How does a small helical protein cover a surface where greasy side chains sit among charged ones, burying the former without stranding the latter? That was the problem for a 70-residue minibinder against bacterial 3,4-dihydroxy-2-butanone 4-phosphate synthase, an enzyme of riboflavin biosynthesis.

Target sequence: MSFASIPELLDELRAGRMVVMLDDEDRENEGDLIMAASLVRPADINFMVTHARGLICLALDQARCQKLQLPLMVADNQARYRTAFTVSIEAASGVTTGISAFDRAHTIRTAVAADAGPQHLHRPGHVFPLMAEPGGVLARAGHTEAAVDLTALAGLPAAGVLVEIMAEDGHMARRPELETYACRHHLKLGTIAALIRYRQTLPASATAN

Starting binder: GRMNLAEAERYFREVVRQHGEIEVEVAAAMGRLPGSSPEVQRLVAEYERITAKFVGAIQILFRRDAEAAQ

This is the structural model for those sequences.
């Protein structure tokens, strides 16, 4: 299986489909499912629970974290390779347990709506936001940054739903397993390295980060 | 605790694995049973317990990572 081009991945995200994004072998050597948060449906959450089994997170740019008043879960943000978790969230209304596929999809769409404000969310909850580094993948070559960059480049709200892909035995899936996974589920497979190169060919004003 | 960075990473990954397992169990139960059923209530309680462990694991891991970066 060959890697999809960045424009192909953007088309998938615009269509509300997931993509598989592989990071550098020298970094985490992991793959995440990523989709546009503004287009998430309960079935997508259920797919992630069933077929990826990692922690379902909501990647947000710094501006949205500030707008929603989402502080980092750990105030001393010196984690050099760690994803920057904020406090967890729940929609303030329209949920029951907050755990179901319906409730989590609703929480995510609430958080990324154009008119979202801090009053629309309770803290803590069952959706785990991640704060992307300003500058995106050019500043930090992580899946959080990739999710925000890809959705912004797609012309969507700059927010992605992501989950690490685990092998069936509980270890993190590696590239050969990820290629099989993408083929089995009819998903495009991309790399963060290609996204970095793609962004390097764009004028700085063309990226929202 | 007193975990070093490598131990904190292993603990975090184990808690993420446990979270993934309870996620599947909760989703299956909610698909078959009302939320008031004792089985769903028990699984939601276990989900909450594992979520608290996960939050603690993040905090430990990030503190150790920050210390190692110094």
């Amino acid at each position: 299986m060959s890697f999809a081009s960045i424009p192909e991945l953007l088309d998938e995200l615009r269509a509300g489909r997931m993509v598989v994004m592989l990071d550098d072998e020298d970094r985490e050597n992991e793959g995440d499912l990523i989709m546009a948060a503004s287009l998430v449906r309960p079935a997508d959450i259920n797919f992630m629970v069933t077929h990826a089994r990692g922690l379902i997170c909501l990647a947000l740019d710094q501006a949205r974290c500030q707008k929603l008043q989402l502080p980092l879960m750990v105030a001393d943000n010196q984690a050099r390779y760690r994803t920057a978790f904020t406090v967890s969230i729940e929609a303030a209304s329209g949920v029951t347990t907050g755990i179901s596929a319906f409730d989590r999809a609703h929480t995510i769409r609430t958080a990324v709506a154009a008119d979202a404000g801090p009053q629309h969310l309770h803290r803590p909850g069952h959706v785990f936001p991640l704060m992307a580094e300003p500058g995106g993948v050019l500043a930090r070559a992580g899946h959080t940054e990739a999710a925000v960059d890809l959705t912004a480049l797609a012309g969507l709200p700059a927010a992605g739903v992501l989950v690490e892909i685990m092998a069936e035995d509980g270890h993190m899936a590696r590239r050969p397993e990820l290629e099989t996974y993408a083929c089995r589920h009819h998903l495009k497979l991309g790399t963060i390295a290609a996204l970095i190169r793609y962004r390097q060919t764009l004028p700085a004003s063309a990226t929202a980060n | 605790g007193r975990m070093n960075l490598a131990e904190a990473e292993r603990y975090f990954r184990e808690v993420v694995r446990q979270h993934g397992e309870i996620e599947v169990e909760v989703a299956a139960a909610m698909g078959r049973l009302p939320g008031s059923s004792p089985e769903v209530q028990r699984l939601v309680a276990e989900y909450e317990r594992i979520t608290a462990k996960f939050v603690g694991a993040i905090q430990i891991l990030f503190r150790r990572d920050a210390e190692a970066a110094q």

Nothing was measured; all structures and outcomes here were computed predictions. Each trial modified the best design so far, and substitutions were carried forward only where stated.

Trial 1 changed the binder's Ala27 to Leu in helix 1, where alanine had only grazed target Asn46 and Val49. Predicted binding improved, and Leu27 was kept. It rested against target Val49 and Ser100, probably filling space that a methyl group left empty, although binder Arg13 lost its salt bridge to target Glu30.

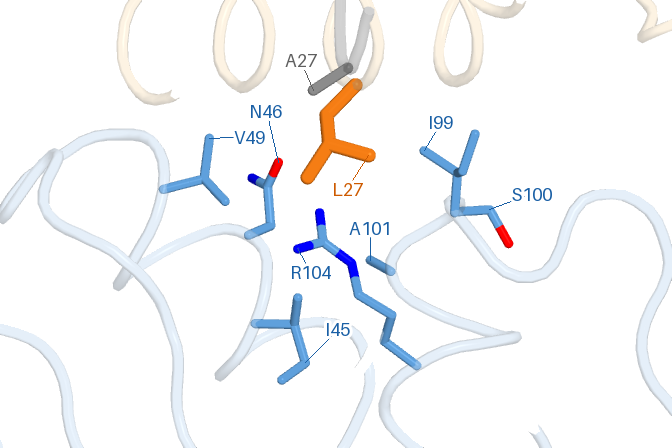
Ala27 to Leu, with the old side chain gray, the new one orange, and target residues including Val49 and Ser100 blue. The close-ups each come from a single predicted structure, whose polar contacts are dashed; only those that persist from model to model count as bonds in the text.

Trial 2 took that Leu27, lying against target Val49 and Ser100, to Met. Neither version was clearly the better predicted binder. Methionine reached the same partners, suggesting that either medium-sized hydrophobic side chain would do.

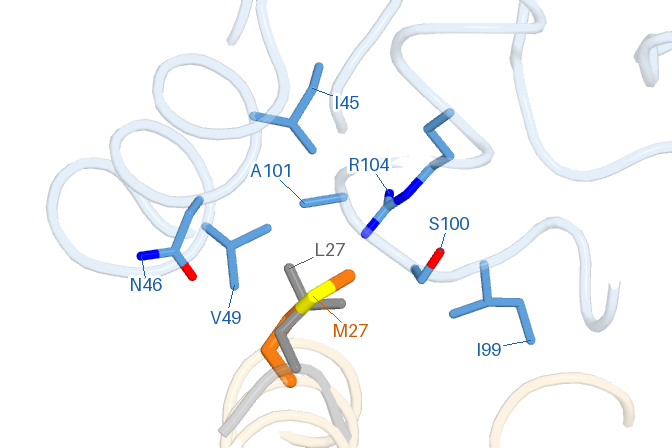
Leu27 to Met, near target Val49 and Ser100.

Trial 3 changed Phe54 to Tyr in helix 2, where the ring met target Leu55, Phe85 and Phe128. Modelled binding came out far weaker. Of those partners, tyrosine retained only Leu55, which binder His19 no longer contacted. The hydroxyl was probably costly to fit into so nonpolar a patch.

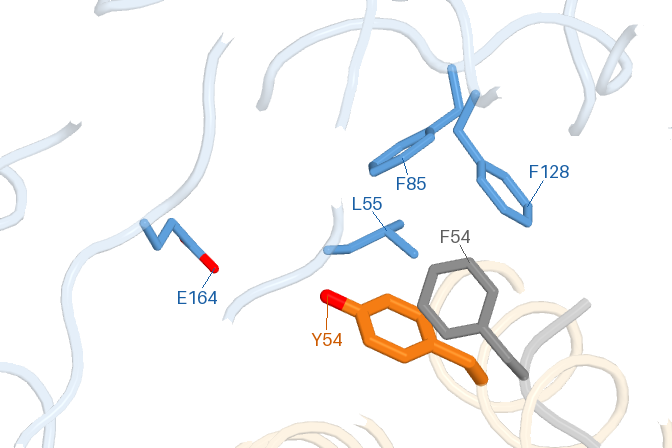
Phe54 to Tyr, near target Leu55, Phe85 and Phe128.

Trial 4 changed Leu27 to Glu, at the contact with target Val49 and Ser100. This produced much looser predicted binding. The binder could not be placed reliably, so its contacts were unknown, but forcing a charge against valine was a plausible cause.

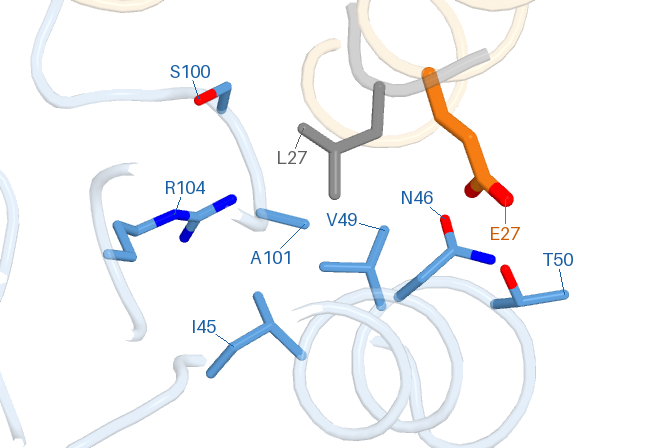
Leu27 to Glu, overlaid on the earlier design's pose near target Val49 and Ser100.

Trial 5 changed Arg63 to Trp, at a helix 2 position with no consistent partner. Set against the best design so far, the variant was indistinguishable in predicted binding. Tryptophan only brushed target Val74, presumably burying little. Elsewhere, binder Arg13 regained target Glu30, while binder Val24 lost target Val49.

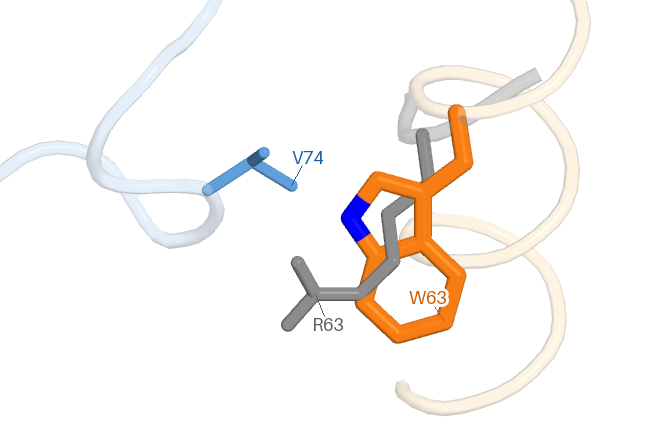
Arg63 to Trp, near target Val74.

Trial 6 changed Leu61 to Ala in helix 2, where leucine had lightly touched target Arg82. Computed binding was impaired. Alanine made no lasting contact, and binder Val24 came away from target Val49. These small losses did not fully explain the result; leucine may also have supported the binder's own fold.

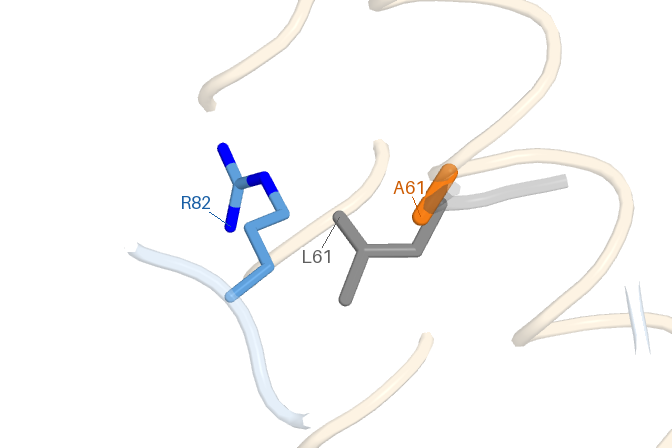
Leu61 to Ala, near target Arg82.

Trial 7 changed Val44 to Ile in helix 2, where valine leaned on target Ile99. The prediction favored neither design. Isoleucine kept that partner and added target Thr97, so an extra contact did not necessarily bring a gain.

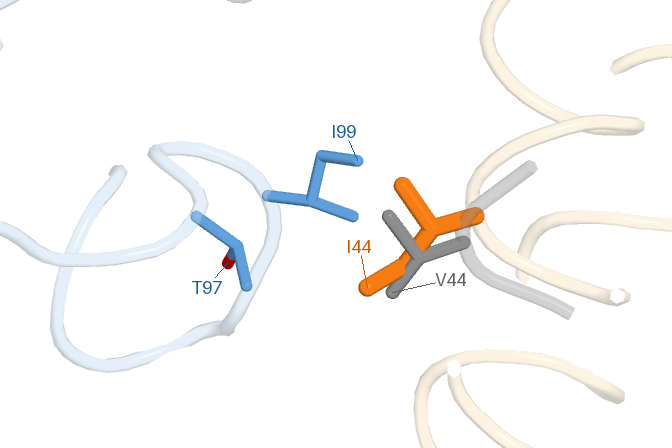
Val44 to Ile, near target Thr97 and Ile99.

Trial 8 combined Leu5 to Ile in helix 1 with Leu61 to Phe; both leucines had skimmed target Arg82. Predicted binding came out about equal. Ile5 had no regular partner and Phe61 still only skimmed the arginine, while binder Gln59 lost target Val74 and binder Asp65 lost its packing and salt bridge with target Arg82. Those contacts may have been dispensable, or opposing effects may have cancelled.

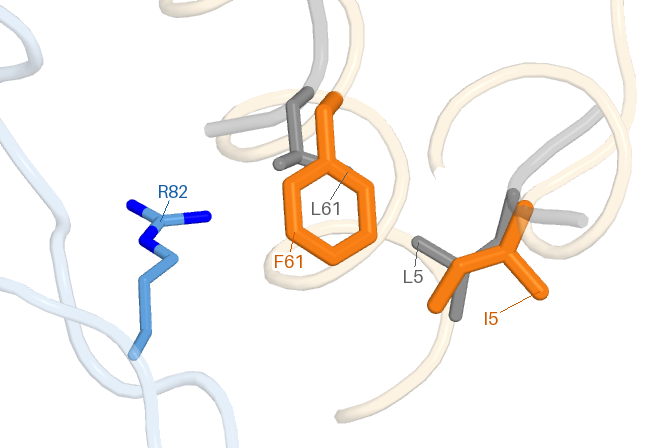
Leu61 to Phe and Leu5 to Ile, with target Arg82.

Trial 9 changed Gln59 to Leu in helix 2, where glutamine lay against target Val74. This produced equivalent modelled binding. Leucine made only glancing contact with target Met73 and Val74, probably too little to profit from its greasiness, and binder Arg13 again paired with target Glu30.

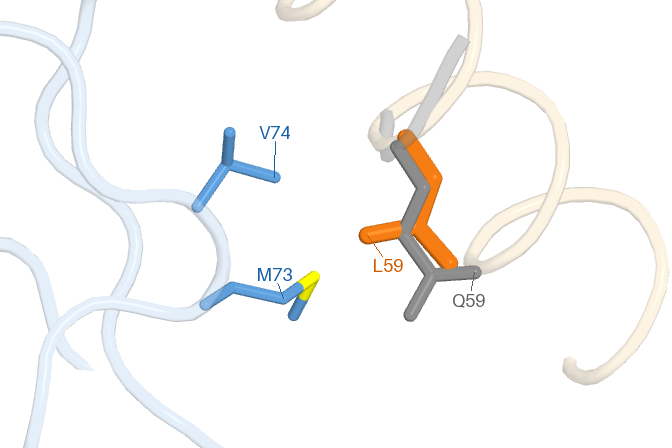
Gln59 to Leu, near target Met73 and Val74.

Trial 10 changed Glu48 to Ser in helix 2, where glutamate pressed against target His126 and hydrogen-bonded to it. Against the best design so far, predicted binding was far inferior. Serine scarcely reached the histidine and the hydrogen bond vanished, a loss that new contact between binder Thr51 and target Phe128 apparently could not repay.

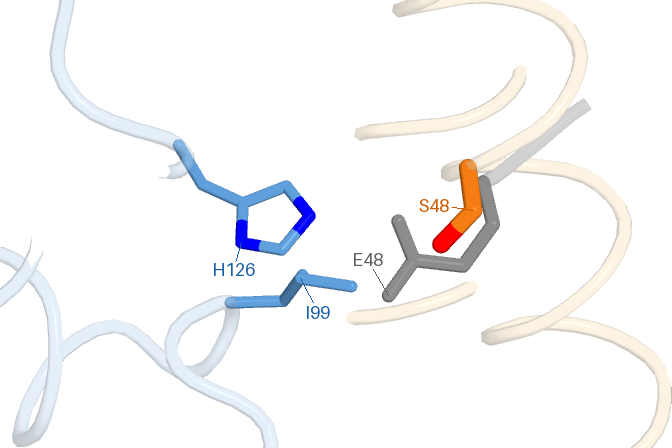
Glu48 to Ser, near target Ile99 and His126.

Trial 11 paired His19 to Phe in helix 1 with Arg63 to Trp. The histidine had touched target Leu55, while the arginine had no settled partner. Predicted binding weakened. Phe19 met target Leu55 and Phe128, Trp63 stayed unengaged, and binder Val24 and Gln59 lost target Val49 and Val74, respectively. Since Trp63 alone had been neutral, Phe19 was the likelier cause, perhaps by shifting how the helices sat.

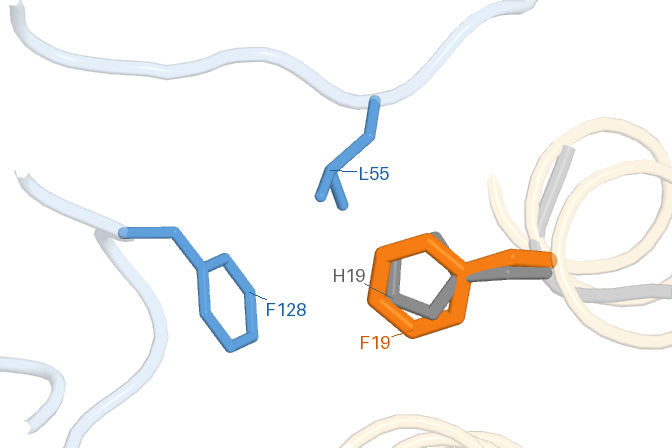
His19 to Phe, near target Leu55 and Phe128.

Trial 12 changed His19 to Trp, again at the contact with target Leu55. Of the two, the best design so far was by a wide margin the better predicted binder. No trustworthy arrangement emerged for the variant, possibly because the double ring was too bulky here.

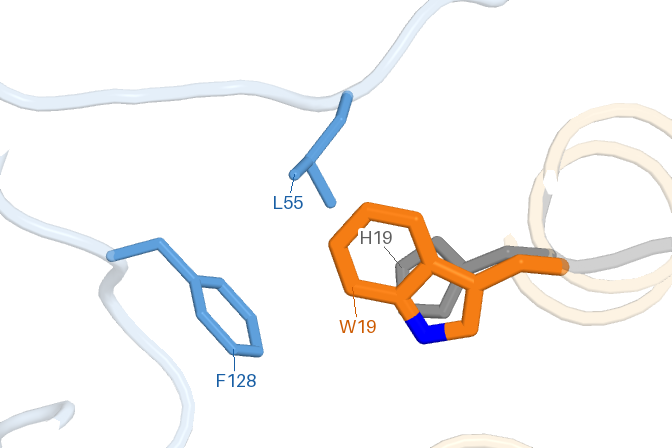
His19 to Trp, overlaid on the earlier design's pose near target Leu55 and Phe128.

Trial 13 combined Leu27 to Phe with Arg63 to Tyr. Only the leucine had regular partners, target Val49 and Ser100. Computed binding came out much weaker. Tyr63 found no partner, whereas Phe27 touched target Ile45, Asn46, Val49, Ile99, Ser100 and Ala101. Meanwhile binder Val24 and Val26 lost target Val49 and Ile99, and binder Glu9 lost its salt bridge to target Arg82. The ring may have wedged its neighbors away, though neither substitution was tested alone.

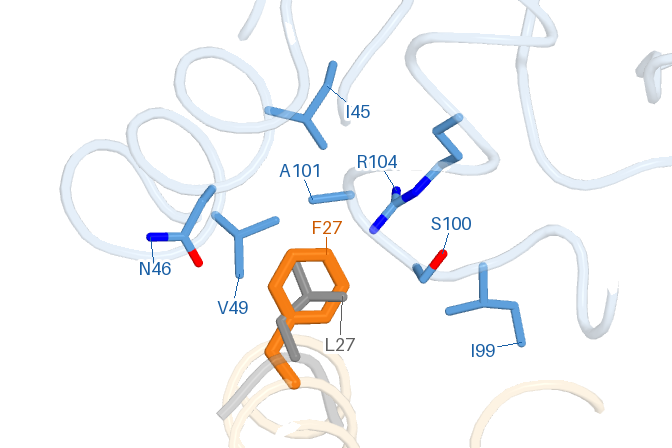
Leu27 to Phe, near target Ile45, Asn46, Val49, Ile99, Ser100 and Ala101.

Trial 14 changed Glu23 to Asp in helix 1, where glutamate touched target Val49 and formed a salt bridge with target Arg104. This produced tighter predicted binding, and Asp23 was kept alongside Leu27. The contacts were unchanged and offered no explanation, but a shorter side chain may have given up less freedom in making the same bridge.

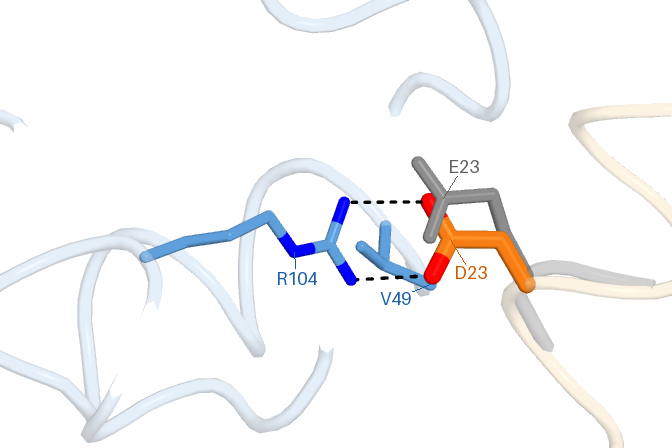
Glu23 to Asp, near target Val49 and Arg104.

Trial 15 changed Asp65 to Glu in helix 2, where aspartate lay against target Arg82 in a salt bridge. Modelled binding was indistinguishable from that of the best design so far. Glutamate exchanged the arginine for packing against target Tyr81, apparently an even trade.

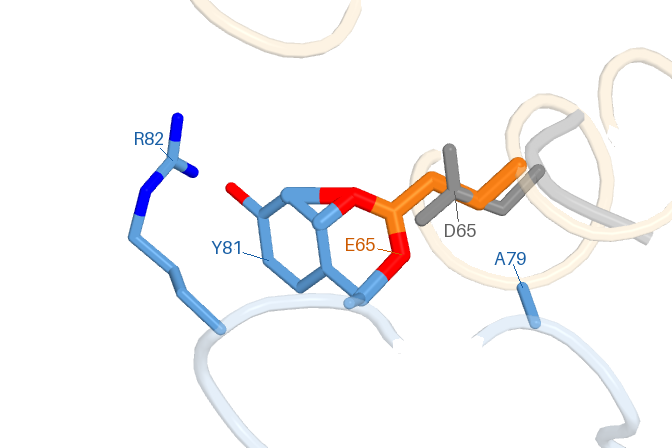
Asp65 to Glu, near target Tyr81 and Arg82.

Trial 16 changed Val16 to Leu in helix 1, where valine sat on target Gly54. No net effect on binding was predicted. Leucine reached target Leu55 and Met166 instead, while binder Phe12 lost target Phe85, so gains and losses may have balanced.

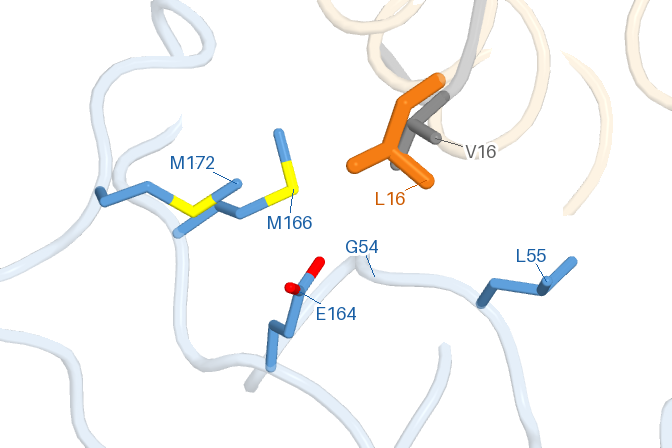
Val16 to Leu, near target Gly54, Leu55 and Met166.

Trial 17 combined Phe54 to Leu with Phe62 to Met, both in helix 2. The first ring had contacted target Leu55, Phe85 and Phe128, and the second target Val74, Arg82, Thr83 and Ala84. The variant was the better predicted binder, and both substitutions were kept. Leu54 retained target Leu55 and Phe128, while Met62 met target Val74, Tyr81 and Phe85. Binder Val55 and Ile58 gained target Phe128, binder Val16 replaced His19 against target Leu55, and binder Val44 lost target Ile99. Slimmer side chains may have let the helix settle more snugly, but neither could be credited alone.

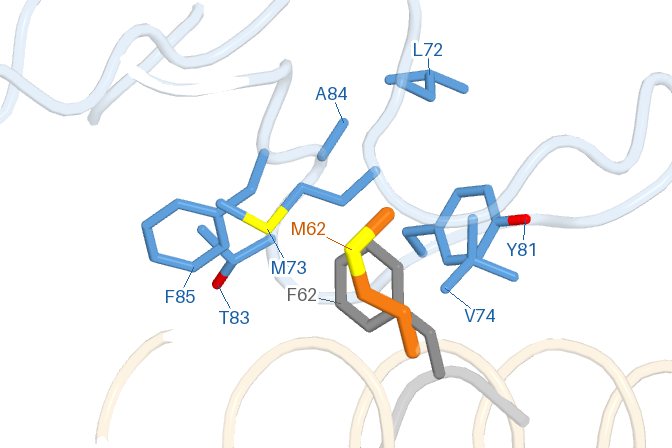
Phe62 to Met, near target Val74, Tyr81 and Phe85.

Trial 18 changed His19, by then only grazing target Leu55, to Tyr. Predicted binding came out about equal. Tyrosine made fuller contact with that leucine, while binder Val44 lost target Thr97. A single ring apparently fitted here, though the changed background prevented a clean comparison with Phe19.

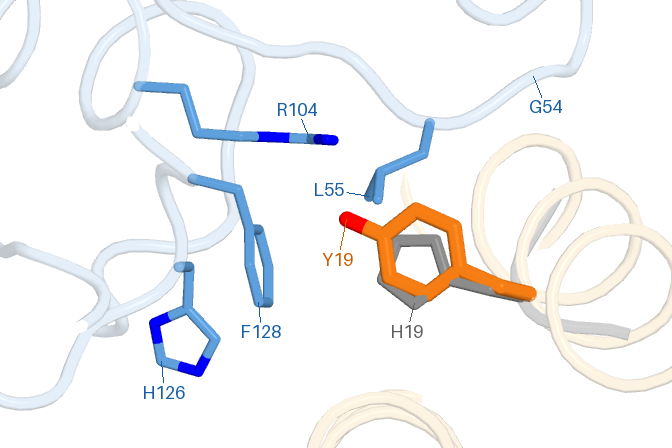
His19 to Tyr, near target Leu55, His126 and Phe128.

The best design overall carried Glu23 to Asp, Ala27 to Leu, Phe54 to Leu and Phe62 to Met. It ranked far above the start in predicted binding, with a confidently modelled interface.

Its sequence: GRMNLAEAERYFREVVRQHGEIDVEVLAAMGRLPGSSPEVQRLVAEYERITAKLVGAIQILMRRDAEAAQ

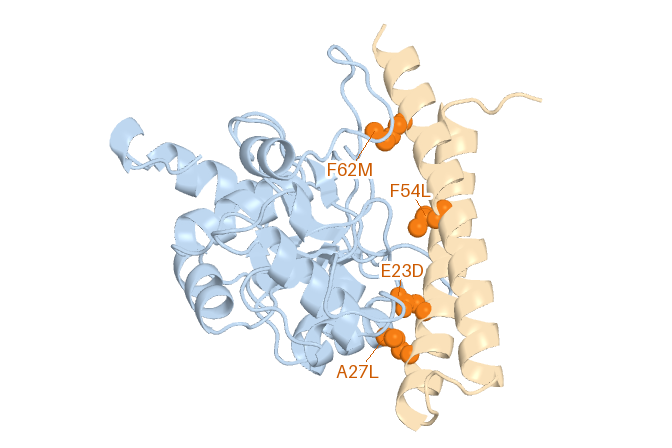
The final complex, with the target pale blue, the binder pale orange, and side chains that differ from the start as orange spheres.

For this target, the predictions favored moderately sized hydrophobic side chains supported by well-placed acids. On binder helix 1, that meant Leu or Met at 27 against target Val49 and Ser100, and Asp over Glu at 23 opposite target Arg104. On helix 2, it meant Glu48 reaching target His126, and Leu54 together with Met62, flanking Ile58, across the target patch around Leu55, Val74, Phe85 and Phe128. Binder positions 16, 44, 59, 63 and 65 tolerated the single substitutions tried without benefiting. The predictions argued against Glu at 27, Ser at 48, Tyr at 54, Ala at 61 and Trp at 19, and less certainly against Phe at 19 or 27, where added contacts came with losses elsewhere.